Mutating a minibinder against a Nisaea STAS/SEC14 domain-containing protein

The target is a STAS/SEC14 domain-containing protein from Nisaea.

Target sequence: MPDYAPHGNYEIALDPRYDHVIRVAASGSVNIEMLRIHNDRTNEIVEGFRGRPYGMVCDFNGGMIMTPDAEDAWIRSAASRVARGWSAVAYHFDDTADYRSMVRAQVTRVFDSIGVPWFEAADETSALAWVLEQLGQSTGT

Starting minibinder: HRILTEEEFERQDRRAVARLLAGLAGSDDPEDIRLKRRFVELLELAHDEATSPEALIYYEDQFLQVHNRLKRRIRRRAAQ

Here is the predicted structure of the unmutated complex.
């Protein structure tokens, strides 16, 4: 393989409007090195929630696709996040997304393995709305 | 917007493959011909309902490896 370093783009931030929603934007080849680089940032954000329920909205675009090792690493690093309040994830493909069928198979395997409630949305607005609804429904303590 | 069916997603995958392979259109290089053929074959195997879950993960990995080789060869050709 010609690539020995992280490739593509993987951005994580709090949603500017909702302080219990993490936004992820991912494109290109997502490998284990890319996930490791952003893991500390994700953990810092999650620690700030102090165990309160939170959600995630993922925008998959371009030639986004994962290696098998990246899938496994995502499962391992994210499983503790469910225990600490990760309550919902919604994802959507934007108009630039290439390998949607293959990526759907990958991300649903990952989310089912983690055990987080998940939703495939038609667009960003629908994804966010679904996550917010889940967070409202999960306020039962 | 609406959620697309699996068949619609598979068609979009095929269109994405075709767009990538257009970057090697007209190449007589045997390696380019081999890689293009293999890329299409891997997509078809990944879409095949008979493909086992274990085999699917293997075909996805192989698909990504061929994808990255094709991108490198396209970039090299464009630079010439």
């Amino acid at each position: 393989m010609p690539d020995y370093a992280p490739h593509g783009n993987y951005e994580i931030a709090l949603d500017p409007r909702y302080d219990h929603v993490i936004r992820v934007a991912a494109s290109g080849s997502v490998n284990i090195e890319m996930l490791r680089i952003h893991n500390d940032r994700t953990n810092e954000i999650v620690e700030g929630f102090r165990g309160r329920p939170y959600g995630m909205v993922c925008d998959f675009n371009g030639g986004m696709i994962m290696t098998p090792d990246a899938e496994d690493a995502w499962i391992r690093s994210a499983a503790s996040r469910v225990a600490r309040g990760w309550s919902a994830v919604a994802y959507h493909f934007d108009d630039t997304a290439d390998y949607r069928s293959m990526v759907r198979a990958q991300v649903t395997r990952v989310f089912d393995s983690i055990g987080v409630p998940w939703f495939e949305a038609a667009d960003e607005t629908s994804a966010l709305a679904w996550v917010l609804e889940q967070l409202g429904q999960s306020t039962g303590t | 917007h609406r959620i697309l069916t699996e068949e619609e997603f598979e068609r979009q995958d095929r269109r994405a493959v075709a767009r990538l392979l257009a970057g090697l259109a007209g190449s007589d290089d045997p390696e380019d011909i081999r890689l293009k053929r293999r890329f299409v074959e891997l997509l078809e195997l990944a879409h095949d309902e008979a493909t086992s879950p274990e085999a699917l993960i293997y075909y996805e990995d192989q698909f990504l490896q061929v994808h990255n080789r094709l991108k490198r060869r396209i970039r090299r050709r464009a630079a010439q």

All structures and binding effects described here come from computation, not measurement.

Round 1 makes F9L and K71E, and the resulting binder is predicted to bind more avidly than the starting design. In the binder's first helix, F9 lies against the target's F93, R100, S101 and R104. The smaller leucine gives up F93 and keeps the rest. Position 71, in the third helix, has no lasting contact as either lysine or glutamate. Neither mutation can be credited separately, and both go into the working design.

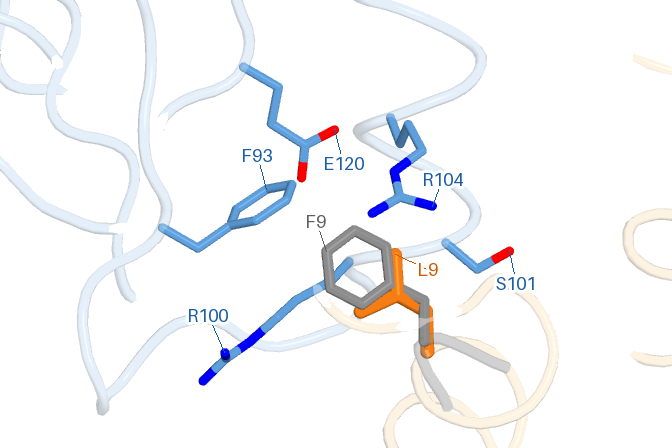
F9L is shown with the old side chain in gray, the new one in orange, and target residues F93, R100, S101, R104 and E120 in blue. Throughout, dashed lines are the polar contacts of just the one model drawn; the text counts only contacts that most of the models share.

In round 2, D13H is predicted to be strongly unfavorable, and no reliable binding pose emerges. D13, in the binder's first helix, rests on the target's Y99 and S101 and hydrogen bonds to the backbone of R100, S101 and M102. A small carboxylate is well suited to accepting bonds from backbone NH groups, and a bulkier, mostly neutral histidine probably cannot reproduce that arrangement.

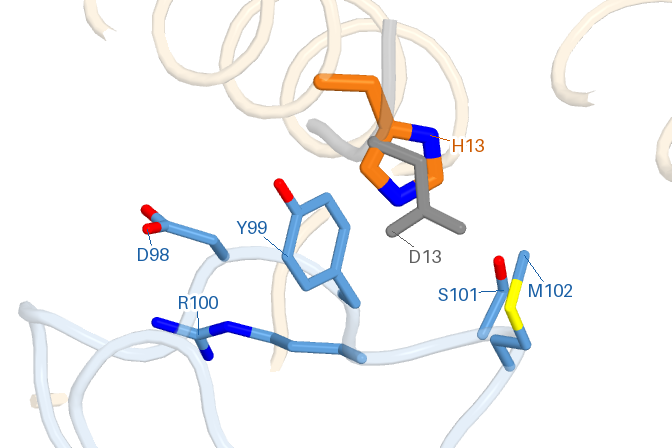
D13H is shown with target residues D98 through M102.

Round 3 combines L9F with F63K, and the binder is modelled as binding much worse, with no dependable pose. Position 9 returns to the residue it had at the start. F63, in the third helix, sits against the target's I65, Y99 and M102, a hydrophobic patch where a charged lysine would be costly to bury. That makes F63K the likelier cause, although it is not tested alone.

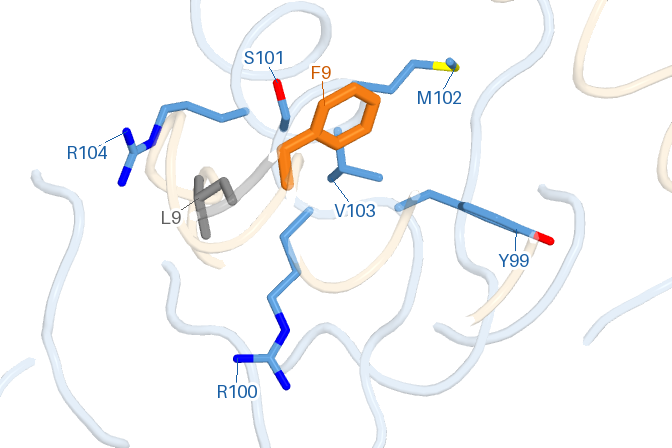
L9F is shown with target residues Y99 through R104, the variant laid onto the earlier design's pose.

The binder with L43Y, in round 4, is expected to bind far less avidly than the working design. L43, in the second helix, only grazes the target's M102, and tyrosine finds no stable contact. Elsewhere, the binder's D13 and H47 gain hydrogen bonds around target Y99 and S101, while E6 loses its bond to S101, Q12 leaves R100 and D13 stops packing on S101. The larger ring may be pushing the interface into a poorer arrangement.

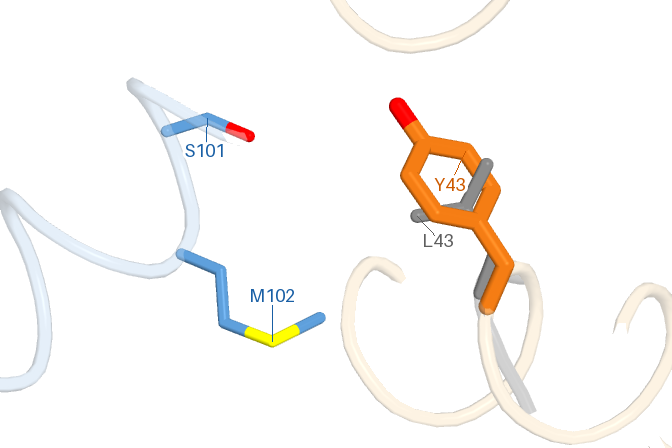
L43Y is shown with target residues S101 and M102.

Round 5 pairs H67P with N68L, and the predicted effect is very unfavorable, leaving the binder without a credible pose. In the third helix, H67 both hydrogen bonds to and leans on the target's Y99, while N68 just brushes target S29. Proline cannot make histidine's side-chain bond and tends to break helices. Either could matter, and a contribution from N68L cannot be excluded.

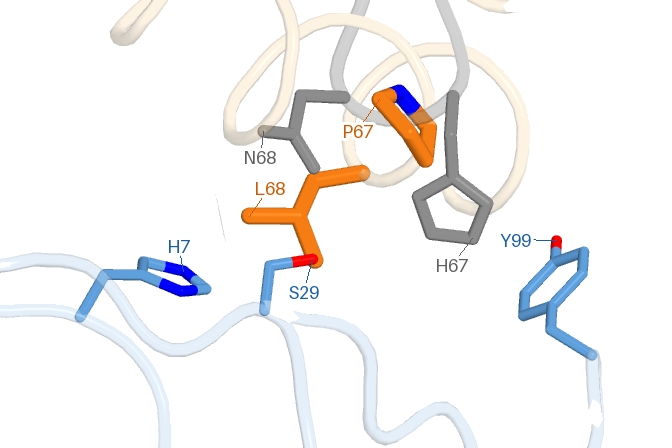
H67P and N68L are shown with target residues H7, S29 and Y99.

With E10T and H67M in round 6, the binder is expected to bind much worse, and its placement is again uncertain. E10, in the first helix, has only a glancing contact with the target's S101. Methionine at 67 offers a flexible, nonpolar chain in place of the polar ring that engages target Y99. This seems the larger loss, but threonine is also a poorer helix former than glutamate.

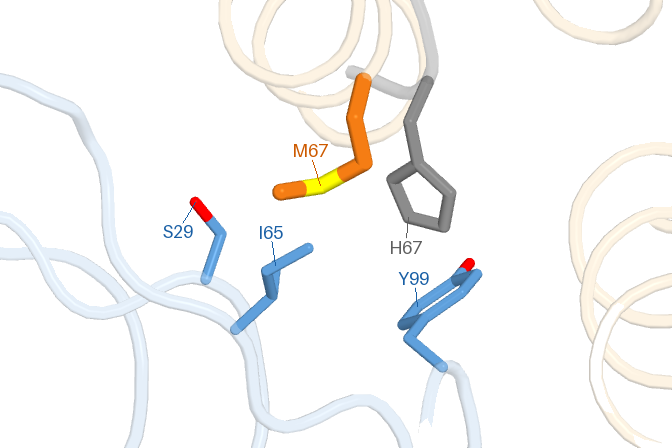
H67M is shown with target residues S29, I65 and Y99.

Round 7 brings E10S and D13L, and this binder is predicted to bind far less avidly, with no trustworthy pose. E10 has little contact to lose. Leucine at 13 is close to aspartate in size, but its side chain cannot hydrogen bond to the target backbone at R100 through M102. Together with D13H, this suggests a need for aspartate, though E10S may share the blame.

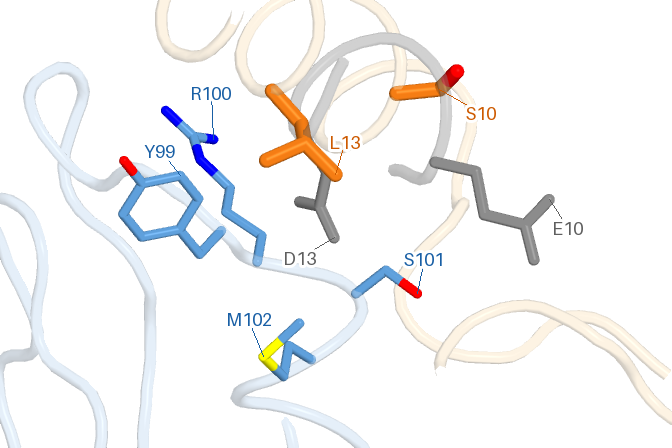
D13L and E10S are shown with target residues Y99 through M102, the variant laid onto the earlier design's pose.

In round 8, D61M with R72Y is computed to be highly unfavorable. Both positions are in the binder's third helix. Methionine at 61 touches the target's P68 just as aspartate does, and neither arginine nor tyrosine at 72 holds a contact. The contacts do not explain the drop or show which mutation causes it.

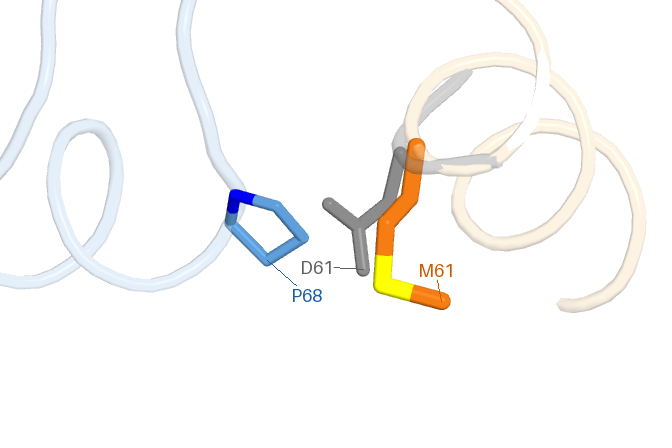
D61M is shown with target residue P68.

With A16E in round 9, the binder is predicted to bind much worse and has no well-defined pose. A16, in the first helix, fits against the target's D98 and Y99. Glutamate needs more room than a methyl group and would bring a negative charge close to D98. Crowding and repulsion are both reasonable explanations.

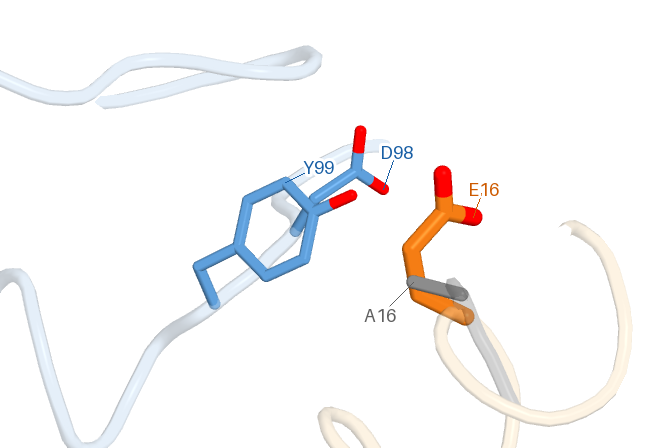
A16E is shown with target residues D98 and Y99.

The binder with R19H, in round 10, is expected to bind much less avidly than the working design. R19, roughly one helical turn beyond A16, forms a salt bridge with the target's D98, whereas histidine makes no persistent contact. It is shorter and usually uncharged, so this site appears to need arginine's reach and positive charge.

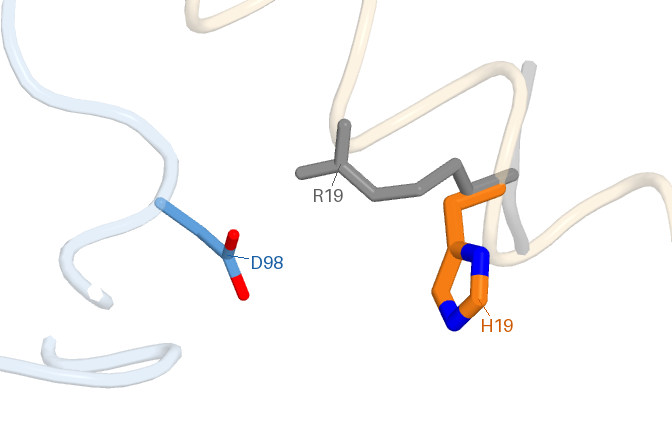
R19H is shown with target residue D98.

Round 11 makes I3V and L64F, a pair predicted to be markedly unfavorable. Valine in the binder's N-terminal loop still meets the target's E120, A121 and A122. Phenylalanine in the third helix meets target S29, I65 and T67, as leucine does. With the partners unchanged, the contacts leave the loss unexplained, though a change in side-chain size could spoil the fit at either site.

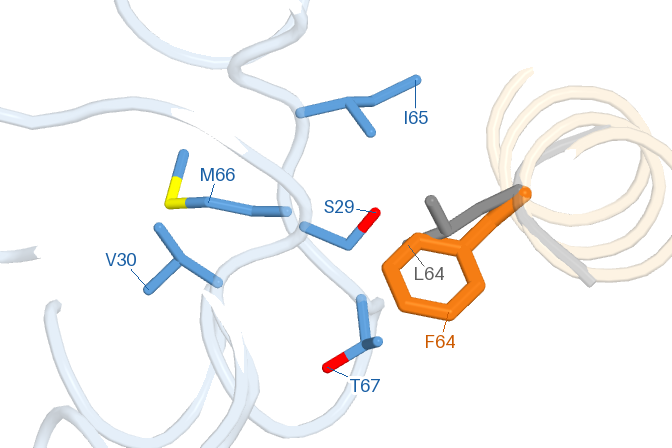
L64F is shown with target residues S29, V30, I65, M66 and T67.

With H67D in round 12, the binder is expected to bind far worse. Histidine's hydrogen bond and packing with the target's Y99 shrink to a faint touch, and the binder's E60 also loses its packing on target Q106. Aspartate is polar, but it probably lacks the length and flat surface that let histidine sit well here.

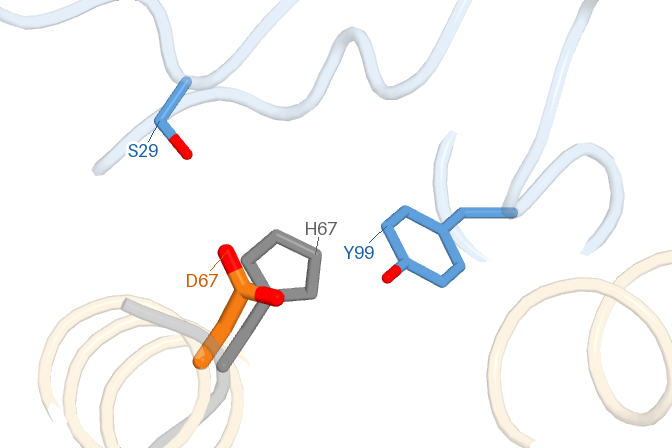
H67D is shown with target residues S29 and Y99.

Round 13 tries H67Q, and this binder is also computed to bind far less avidly than the working design. Glutamine keeps both the hydrogen bond and the packing with the target's Y99, so no missing contact accounts for the result. The shape or rigidity of histidine's ring may matter. Keeping the same partners does not guarantee an equally good fit.

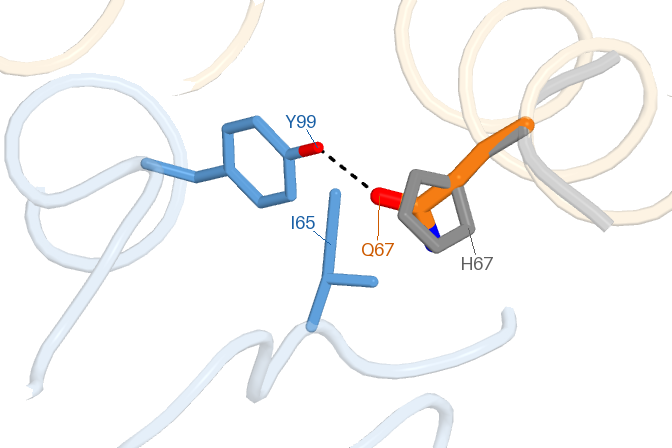
H67Q is shown with target residues I65 and Y99.

In round 14, L20E is predicted to be strongly unfavorable. This first-helix position lies at the fringe of the target's Y99 as either leucine or glutamate, so the contacts say little. Possibly leucine supports the binder's own helix packing, or a negative charge is unwelcome near target D98.

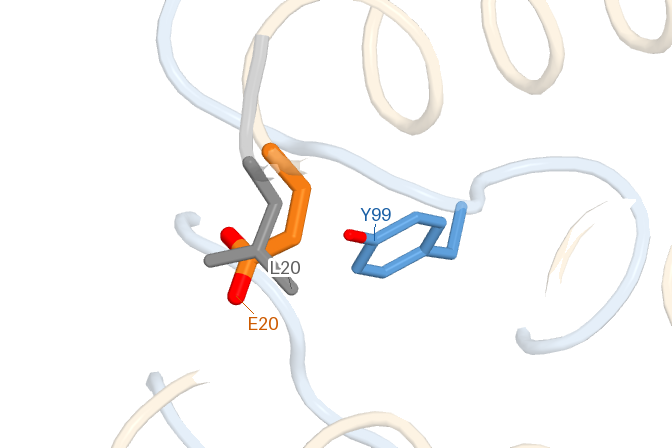
L20E is shown with target residue Y99.

With L9E in round 15, the binder is predicted to bind better than the working design. Leucine only packs against the target's R100, S101 and R104. Glutamate gives up S101, stays against R100 and forms a salt bridge with R104, which apparently outweighs having the target's like-charged E120 nearby.

The neighbors shift as well. The binder's E6 loses its salt bridge to R104 and its hydrogen bond to S101, and L4 trades a backbone hydrogen bond to R104 for packing on R100. Binder Q12 gains hydrogen bonds to target D98 and the backbone of A97. The benefit may come from this whole rearrangement. L9E joins the working design, in which H67 now rests on the target's Y4 and E71 hydrogen bonds to that residue's backbone.

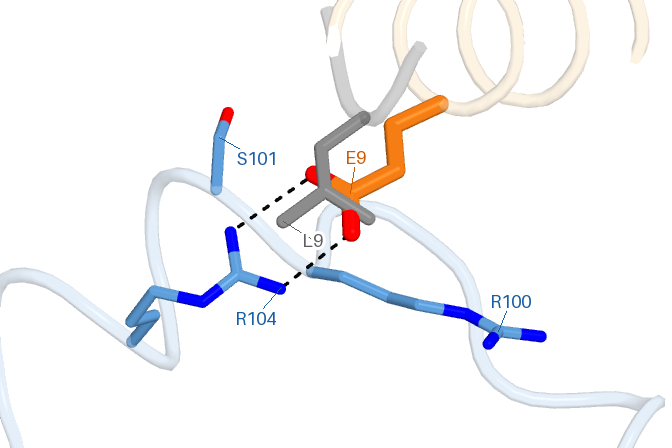
L9E is shown with target residues R100, S101 and R104.

The binder with H67K, in round 16, is expected to bind far less avidly than this new working design. Lysine gives up histidine's contact with the target's Y4, instead hydrogen bonding to S29 and lying against Y99. New contacts evidently need not compensate. As with the other replacements at 67, loss of the compact aromatic ring is a possible explanation.

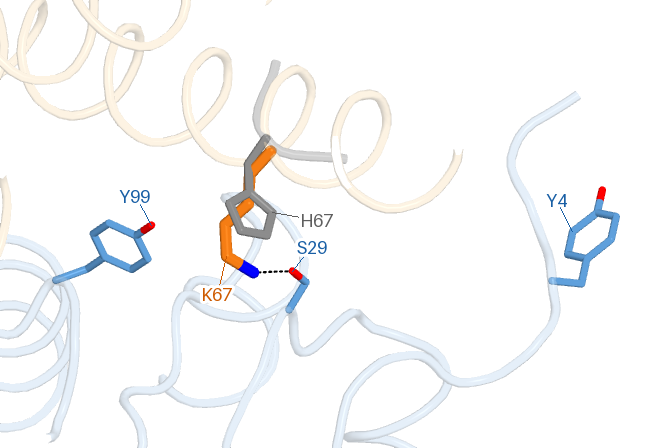
H67K is shown with target residues Y4, S29 and Y99.

Round 17 combines H1S with E10K, with essentially no predicted effect on binding. At the binder's N-terminus, H1 lies against the target's D94 and D123. Serine keeps D94, loses D123 and hydrogen bonds to the backbone of target F93 and A122, perhaps an even trade. Position 10 stays clear of the target with either charge. Neither mutation is carried forward.

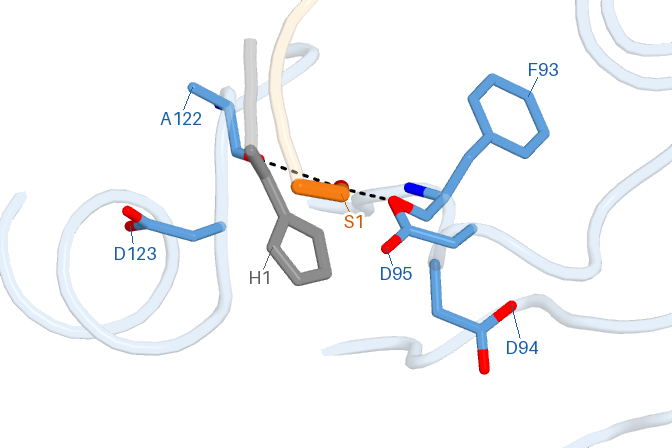
H1S is shown with target residues F93, D94, D95, A122 and D123.

With E10K and Q12E in round 18, the binder is predicted to bind worse. Position 10 again makes no lasting contact. Q12 hydrogen bonds to the target's D98 and the backbone of A97, and glutamate loses both interactions. Unlike glutamine's amide, a carboxylate cannot donate hydrogen bonds, and it would repel D98. Q12E is therefore the likelier cause, although neither mutation is tested alone.

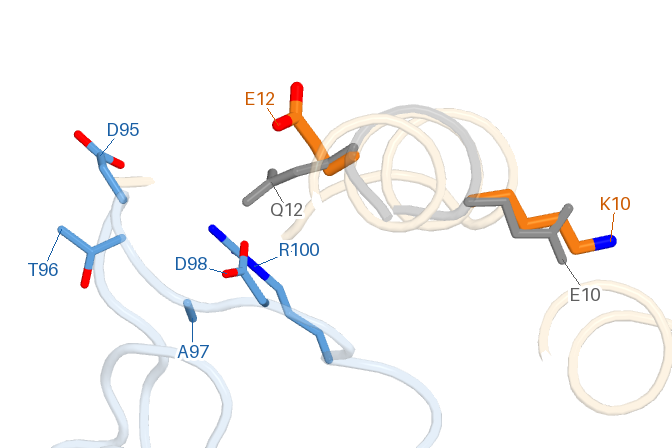
Q12E and E10K are shown with target residues D95, T96, A97, D98 and R100.

The best design overall is the one from round 15, which differs from the start by F9E and K71E. It has a confidently modelled interface and is predicted to bind far better than the starting design.

Final minibinder: HRILTEEEEERQDRRAVARLLAGLAGSDDPEDIRLKRRFVELLELAHDEATSPEALIYYEDQFLQVHNRLERRIRRRAAQ

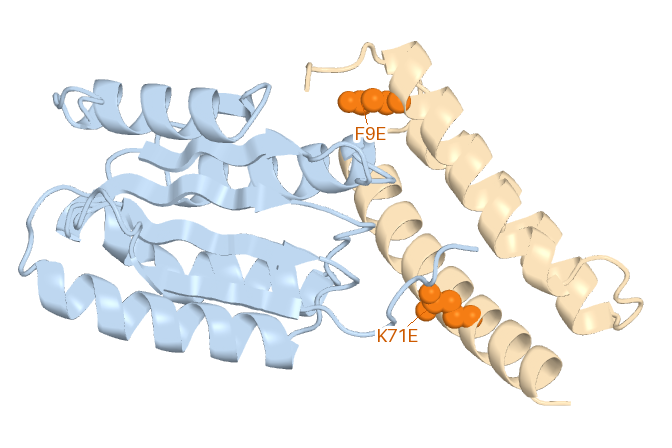
The whole final complex is shown with the target in pale blue, the binder in pale orange and the side chains that differ from the start as orange spheres.

Against this target, the predictions favor a binder whose first helix matches the polar stretch from target A97 to R104. That means glutamate at binder position 9 to pair with R104, a hydrogen-bond donor such as glutamine at 12, aspartate at 13 for the exposed backbone around Y99, a small residue at 16, and arginine at 19 to reach D98.

On the third helix, they favor keeping hydrophobic F63 and L64 against the target surface around I65, although both are changed only in paired mutations. Histidine at 67, near target Y4 and Y99, is preferred to every replacement tried. The binder's E60 forms a salt bridge with target R109 but is untested, and the separate value of E71 is unknown. Positions 1 and 10 appear to allow some freedom.

The predictions argue against acidic side chains near target D98, extra bulk at binder positions 13 and 16, and probably a charge at 63. They also favor leaving the binder's L20 and L43 in place, since even residues with little target contact can be costly to replace.